Designing a minibinder against a bacterial ankyrin repeat protein

The target is a bacterial ankyrin repeat domain-containing protein, or possibly one domain of it. Its site combines helical residues (including Glu8, Val12, His14, His51 and Met52), strand residues (Trp37, Asp41 and Ile101) and loop residues (Asp16 and His99).

Target sequence: MDPALAHEFVGVAHGDLDATRALYDKHPRLIHSTWDWGAGDWETALGGAAHMGRRDIAAFLLEKGARLDIFCAAMLGMRSVVEGVLGEFPDAINWHGPHGISLIRHAQAGGAGNDALVTYLESSAEARPATTTWAATAGF

Starting binder, a helical design of 81 residues: MSEEEIRAIRKMVKEFVELAKEGDEMARTYYELFKDHIEAILEAESDEELEEAIEEARRVQGAGMLNDMKWFLERGRRKRQ

Modelled complex:
Amino acid sequence: MDPALAHEFVGVAHGDLDATRALYDKHPRLIHSTWDWGAGDWETALGGAAHMGRRDIAAFLLEKGARLDIFCAAMLGMRSVVEGVLGEFPDAINWHGPHGISLIRHAQAGGAGNDALVTYLESSAEARPATTTWAATAGF
Amino acid sequence: MSEEEIRAIRKMVKEFVELAKEGDEMARTYYELFKDHIEAILEAESDEELEEAIEEARRVQGAGMLNDMKWFLERGRRKRQ
């Protein structure tokens, strides 16, 4: 896979559905691509759509076989998925997505339909203060 | 980083903020997400403070914050031309 295509695909997935579709149509294998923005800050196209709150781009990517993760699940308001992960890994409340963006910020990005989920996550975060911050683990 | 590099980063961040003021959805969202770091970079009063703000942004938000912003700015510039 040409790294420049992976870079472009991950980039446009943040907000340009037409460009995302066009690149996928020409290169369907991009659906699994990931891009290192630097120093191990890896991001998939789905990851970019997720923290940008782009439900339309996320839906397209998922339809084409992108792999759901907890951050995209939070943005989409998939409460049972988010609660399932937290039930097995309570410290996931303090995990970070690309660019150090929290699980709560992903849920907020999904809009007002996620207000109950955001409240739930805020309560979970208060009950389990971070034991390792993104800054500490990303100590560049 | 050299003084030239850190000042180039601030210039890029200024241009990104101008996109946000023009109503670009991507730039506005990123400004909201990273506001404290963006403002620290823009408001630095010395090269030392500027370098510290850049290093803090990289430490907290990863290298992707600034590199992602740069990519979007450069792509937007191409489309406007």
């Amino acid at each position: 896979m040409d790294p420049a295509l992976a870079h472009e695909f991950v980039g446009v997935a943040h907000g340009d559905l037409d460009a995302t579709r066009a690149l996928y149509d020409k290169h369907p294998r991009l659906i699994h691509s990931t891009w290192d923005w630097g120093a191990g800050d890896w991001e998939t196209a789905l990851g970019g759509a997720a923290h940008m709150g782009r439900r339309d781009i996320a839906a397209f990517l998922l339809e084409k076989g992108a792999r759901l993760d907890i951050f995209c699940a939070a943005m989409l308001g998939m409460r049972s998925v988010v609660e399932g992960v937290l039930g097995e890994f309570p410290d996931a409340i303090n995990w970070h997505g690309p660019h150090g963006i929290s699980l709560i910020r992903h849920a907020q990005a999904g809009g007002a339909g996620n207000d109950a989920l955001v409240t739930y996550l805020e309560s979970s975060a208060e009950a389990r203060p971070a034991t390792t911050t993104w800054a500490a683990t990303a100590g560049f | 980083m050299s003084e030239e590099e850190i000042r180039a980063i601030r210039k890029m961040v200024k241009e990104f903020v101008e996109l946000a003021k023009e109503g670009d959805e991507m730039a506005r969202t990123y400004y909201e997400l990273f506001k404290d770091h963006i403002e620290a970079i823009l408001e630095a009063e010395s090269d030392e403070e500027l370098e510290e703000a850049i290093e803090e942004a990289r430490r907290v938000q990863g290298a992707g914050m600034l590199n992602d912003m740069k990519w979007f700015l450069e792509r937007g510039r191409r489309k406007r031309q």

All structures and outcomes here are computed, with nothing measured in a laboratory. Each round makes one or two swaps in the reference, the best binder so far, and is compared with it.

Round 1. What happens when binder Tyr30, in helix 2, changes to Phe?

Result: The swap is predicted to be neutral and is not kept. Tyr30 hydrogen bonds to target His14 and packs against His14, His51 and Met52, whereas Phe rests on target His99. Small contact gains elsewhere may offset the loss.

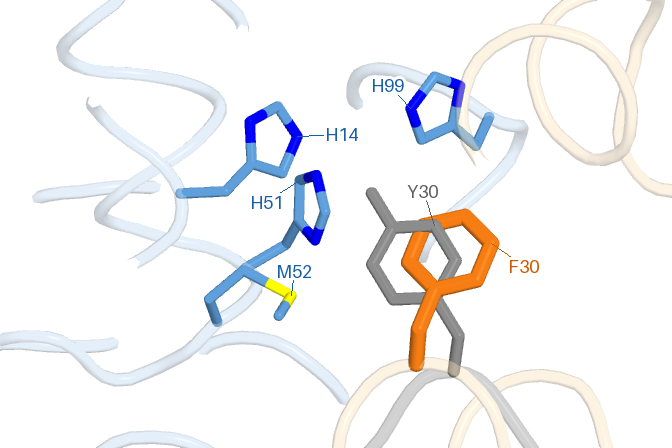
Tyr30 to Phe, with the old side chain gray, the new one orange and target His14, His51, Met52 and His99 blue. Dashes in these pictures mark polar contacts in a single prediction; the discussion ignores those that don't recur across predictions.

Round 2. How do Leu33 to Asp and Phe34 to Ile fare together in helix 2?

Result: The pair ranks far worse. In the reference, Phe34 packs against target Ile101, and Leu33 grazes target His51, Ile101 and Arg105. The variant cannot be placed reliably on the target. Adding charge and removing a ring may disrupt a hydrophobic patch, but neither swap can be singled out.

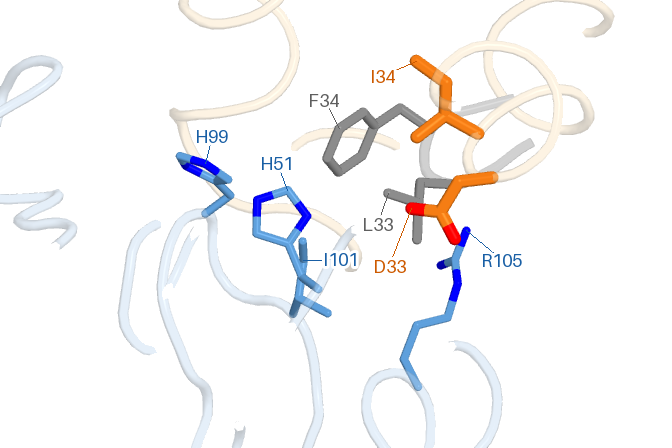
Leu33 to Asp and Phe34 to Ile, with target His51, His99, Ile101 and Arg105.

Round 3. What does Val60 to Lys do in helix 3?

Result: It ranks about the same, so Val stays. A backbone hydrogen bond to target Trp134 gives way to faint contact with target Gly100 and Trp134. Binder Tyr30 gains a hydrogen bond to target His99, which may compensate.

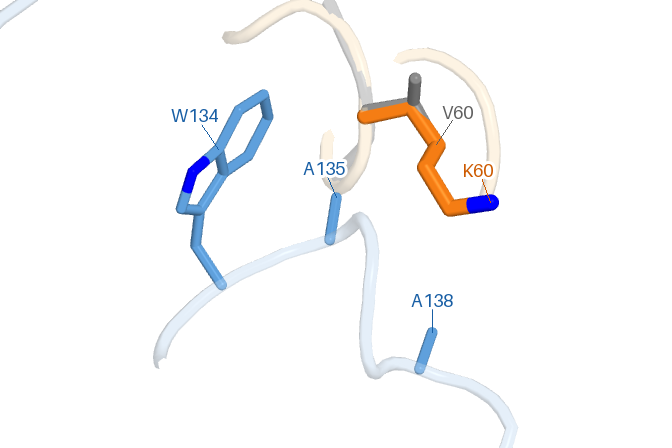
Val60 to Lys, with target Trp134, Ala135 and Ala138.

Round 4. What follows from Arg75 to Tyr in helix 4?

Result: The variant is predicted to bind better and becomes the reference. Arg forms salt bridges with target Glu8 and Asp16 and lies against Val12. Tyr gives up the bridges, keeps the Val12 contact and hydrogen bonds to Asp16. A ring with a polar tip may suit this mixed surface. Elsewhere, binder Trp71 gains contact with target Val12, while binder Tyr30 loses its packing.

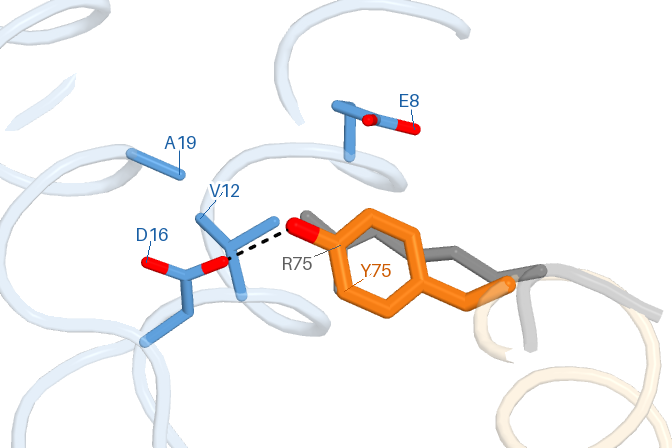
Arg75 to Tyr, with target Glu8, Val12, Asp16 and Ala19.

Round 5. How does Arg78 to Tyr fare, one turn further along?

Result: It ranks worse, and Arg78 stays. The salt bridge to target Glu8 disappears, and Tyr finds no lasting contact in return. With Arg75 already gone, this bridge may be especially useful.

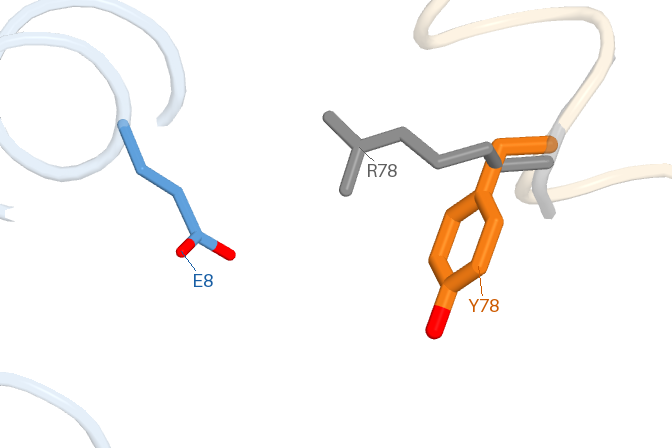
Arg78 to Tyr, with target Glu8.

Round 6. What does Tyr30 to Phe do in the current reference?

Result: The swap is predicted to be beneficial and is carried forward. Tyr30 now only brushes target His51, Met52 and His99, while Phe packs against all three. Binder Phe72 also reaches target Met52. The same swap is neutral in round 1, perhaps because Tyr there has good contacts to lose.

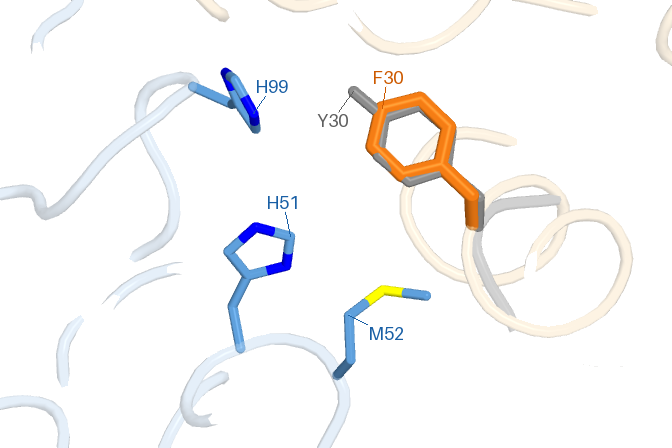
Tyr30 to Phe, with target His51, Met52 and His99.

Round 7. What comes of Ala63 to Gly with Trp71 to Lys, both in helix 4?

Result: Predicted binding is far worse. In the reference, Ala63 sits against target Gly38, and Trp71 covers target His7, Glu8, Gly11, Val12 and Trp37. No dependable binding arrangement emerges for the variant. Losing the broad ring, loosening the helix with Gly, or both could be responsible.

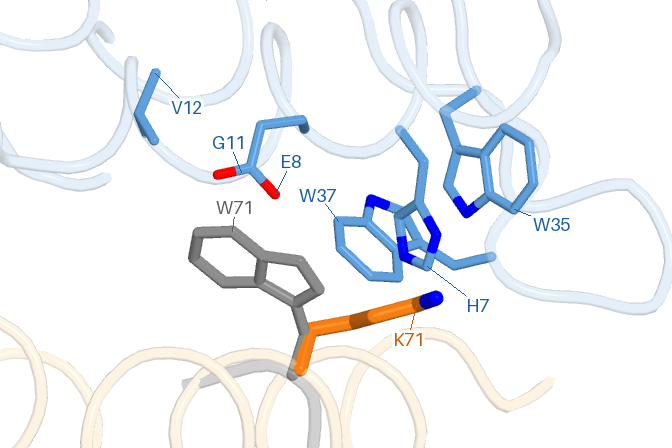
Trp71 to Lys, laid onto the earlier design's pose, with target His7, Glu8, Gly11, Val12 and Trp37.

Round 8. What about Gln61 to His in helix 3, together with Trp71 to Phe?

Result: The pair ranks better, and both swaps enter the reference. Gln61 hardly engages the target, whereas His packs against target His99 and hydrogen bonds to its backbone. Phe71 reaches the same target residues as Trp, so a smaller ring appears sufficient. The share due to each swap is unknown.

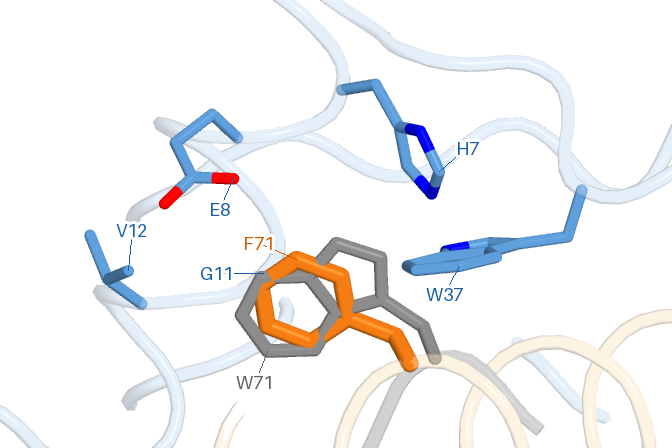
Trp71 to Phe, with target His7, Glu8, Gly11, Val12 and Trp37.

Round 9. How does the design respond to Asp68 to Val in helix 4?

Result: It is predicted to bind better, and Val is kept. Asp hydrogen bonds to target His14 and His99, but also lies against Trp37 and near the like charge of Glu43. Val keeps only the Trp37 packing. Removing a repulsive charge beside an aromatic ring probably outweighs the lost bonds. Binder Arg59 also gains a backbone hydrogen bond with target Ala135.

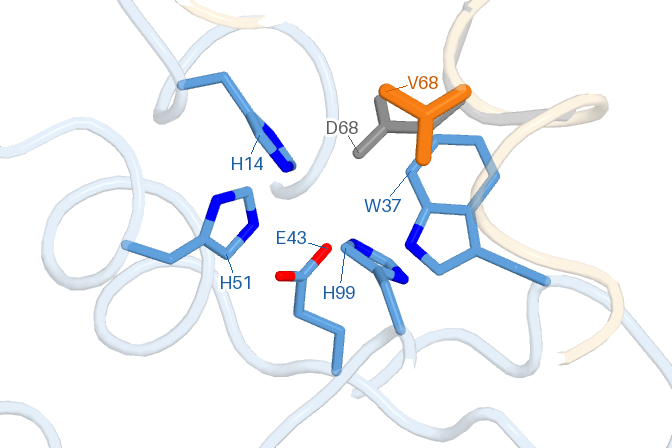
Asp68 to Val, with target His14, Trp37, Glu43 and His99.

Round 10. What is the effect of His61 to Leu with Gly64 to Met?

Result: Together they rank far worse. Leu61 loses the hydrogen bond to the backbone of target His99. In helix 4, Met64 packs against target Trp37 and Asp41, but the backbone bond from Gly64 to Asp41 is gone. Contacts with target Gly38 and Ala135 also vanish, suggesting that added bulk may hinder close approach, though neither swap is tested alone.

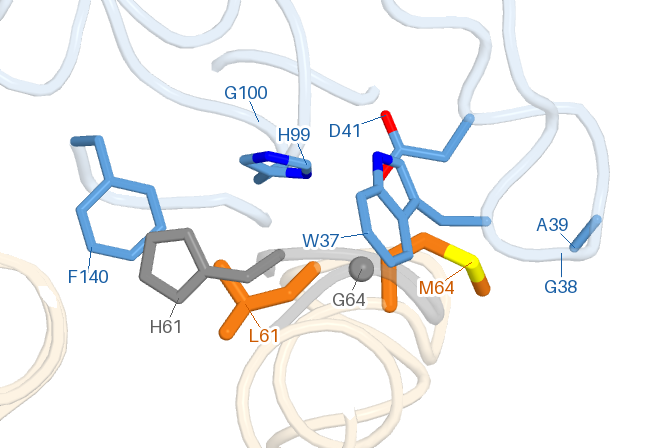
His61 to Leu and Gly64 to Met, with target Trp37, Gly38, Asp41 and His99.

Round 11. What happens with Tyr75 to Glu?

Result: This swap is predicted to be deleterious. Tyr packs against target Val12 and Asp16 and hydrogen bonds to the latter. Glu loses these contacts and brings a negative charge near target Glu8 and Asp16, which probably repel it.

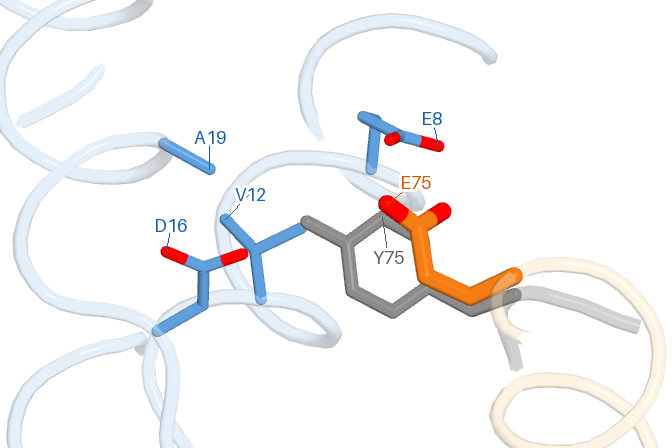
Tyr75 to Glu, with target Glu8, Val12 and Asp16.

Round 12. How does Arg59 to Lys fare in helix 3?

Result: The ranking is about unchanged, and Arg stays. Arg hydrogen bonds to target Thr133 and, backbone to backbone, to Ala135. Lys holds no consistent contact, so these bonds seem to contribute little.

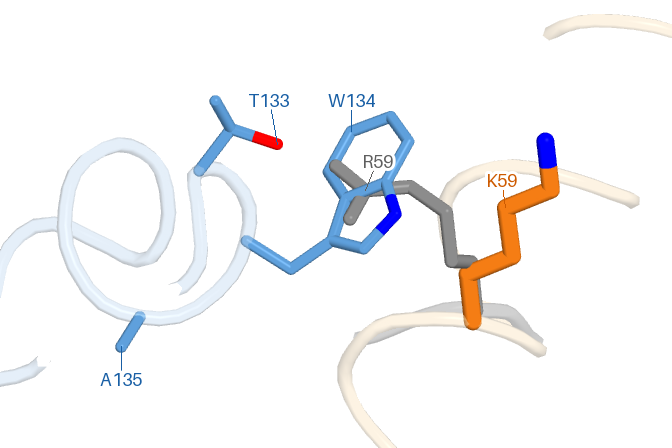
Arg59 to Lys, with target Thr133, Trp134 and Ala135.

Round 13. What do Arg58 to Trp, in helix 3, and Tyr75 to Gln do together?

Result: The variant is predicted to bind worse. Either residue at position 58 only skims target Ala135. Gln75 makes slight contact with target Val12 and Asp16, without the packing and hydrogen bond of Tyr. The contacts point toward position 75, but an effect of Trp58 cannot be excluded.

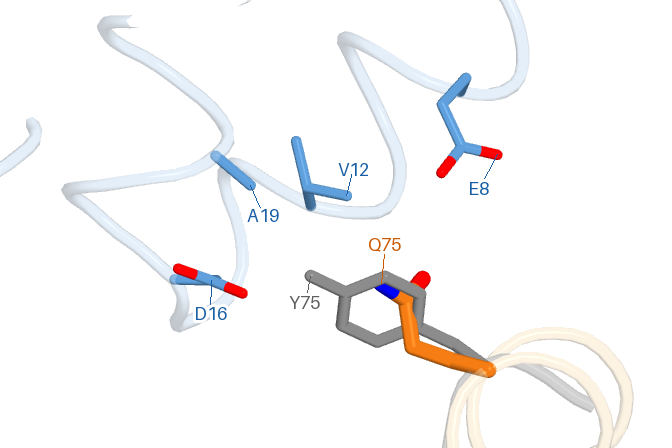
Tyr75 to Gln, with target Glu8, Val12 and Asp16.

Round 14. What follows from Phe30 to Val with Arg59 to Glu?

Result: This pair ranks worse. Val30 keeps contact with target Met52 but not His51, and Glu59 loses the bonds to target Thr133 and Ala135. Since Lys59 loses those bonds without penalty, the shorter residue at 30 is a plausible cause, although the charge reversal may also matter.

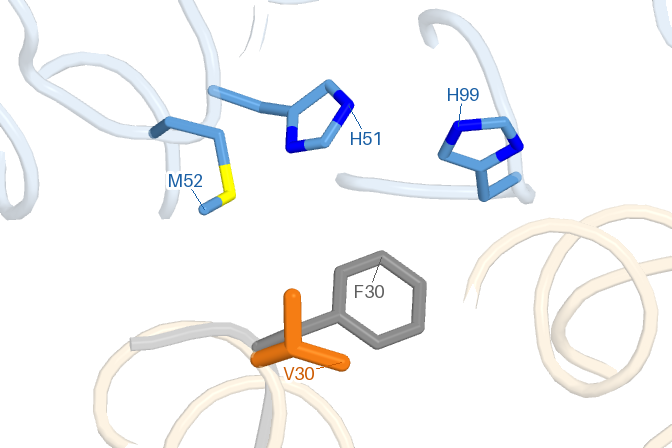
Phe30 to Val, with target His51, Met52 and His99.

Round 15. What does Tyr75 to Arg, restoring the starting residue, do?

Result: It ranks worse, so Tyr remains. Arg regains salt bridges with target Glu8 and Asp16 and still packs against Val12 and Asp16. Elsewhere, binder Phe72 loses target Met52, and binder Arg59 loses its bond to target Ala135. The local contacts alone do not explain the outcome, but it agrees with round 4.

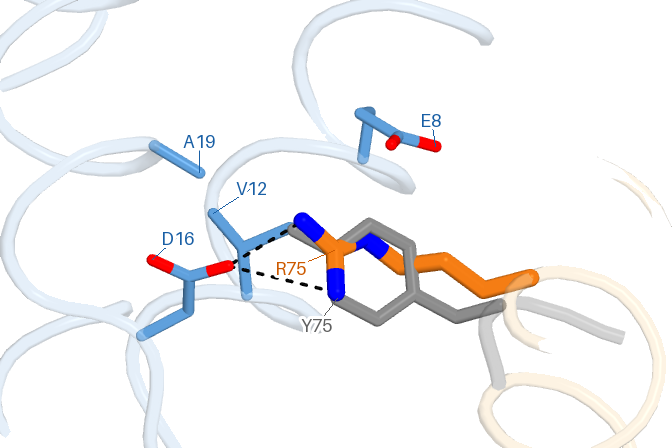
Tyr75 to Arg, with target Glu8, Val12 and Asp16.

Round 16. How do Phe30 to Leu and Tyr75 to Leu fare?

Result: The combination is predicted to be strongly deleterious. Leu30 holds target Met52 but loses His51. Leu75 loses target Val12 and Asp16 and merely grazes Glu8. Binder Phe34, Phe71 and Phe72 each lose a contact too. Hydrophobicity alone apparently cannot replace the two rings at once.

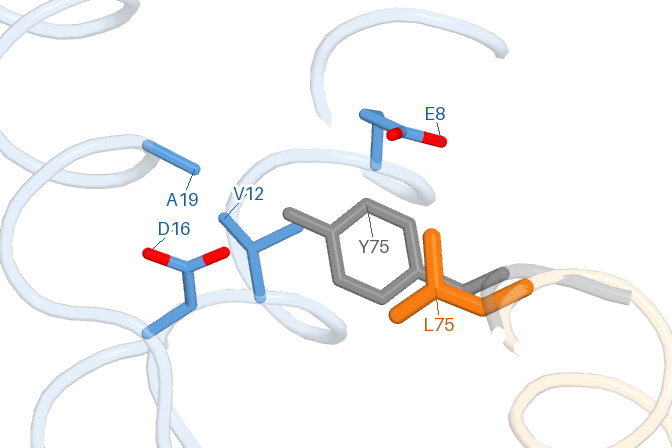
Tyr75 to Leu, with target Glu8, Val12 and Asp16.

Round 17. What comes of Met26 to Ser, in helix 2, with Phe71 to Leu?

Result: The variant ranks far worse. Met26 lies against target His14 and Gly15, which Ser scarcely reaches. Leu71 retains target Gly11 and Trp37 but loses His7, Glu8 and Val12. Both swaps reduce packing, and either could account for the drop.

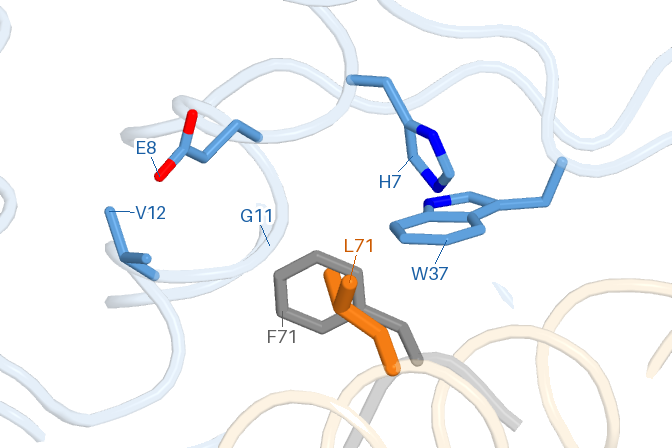
Phe71 to Leu, with target His7, Glu8, Gly11, Val12 and Trp37.

The best design overall is the reference from round 9, carrying Tyr30 to Phe, Gln61 to His, Asp68 to Val, Trp71 to Phe and Arg75 to Tyr. It ranks far better than the start, and its interface is predicted with confidence.

Final sequence: MSEEEIRAIRKMVKEFVELAKEGDEMARTFYELFKDHIEAILEAESDEELEEAIEEARRVHGAGMLNVMKFFLEYGRRKRQ

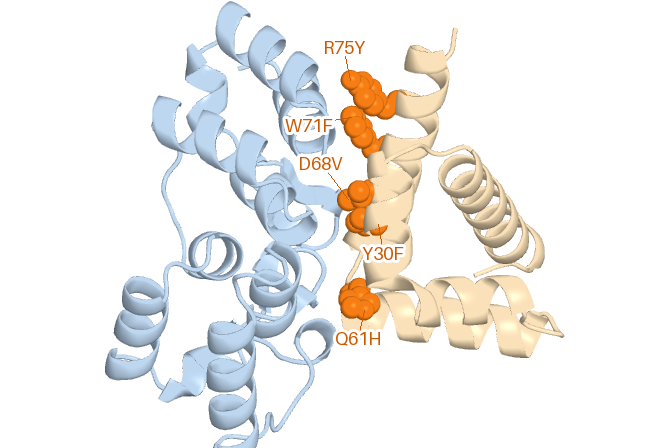
The final complex, with the target pale blue, the binder pale orange and side chains that differ from the start as orange spheres.

The predictions favor a largely aromatic, hydrophobic face on binder helices 2 and 4. On helix 4, they favor a ring at 71 spanning target Gly11, Val12 and Trp37, Tyr at 75 for target Val12 and Asp16, nonpolar Val at 68 against target Trp37, and Arg at 78 opposite target Glu8. On helix 2, they favor Phe at 30 against target His51 and Met52. Support for the ring at 71, and for binder Met26, Leu33, Phe34, His61, Ala63 and Gly64, comes from paired swaps and is less certain. Binder positions 59 and 60 each tolerate Lys.

The changes to avoid, by these predictions, are acidic side chains near target Glu8, Asp16 or Glu43, the replacement of interface rings with smaller aliphatic groups, and probably added bulk at binder position 64.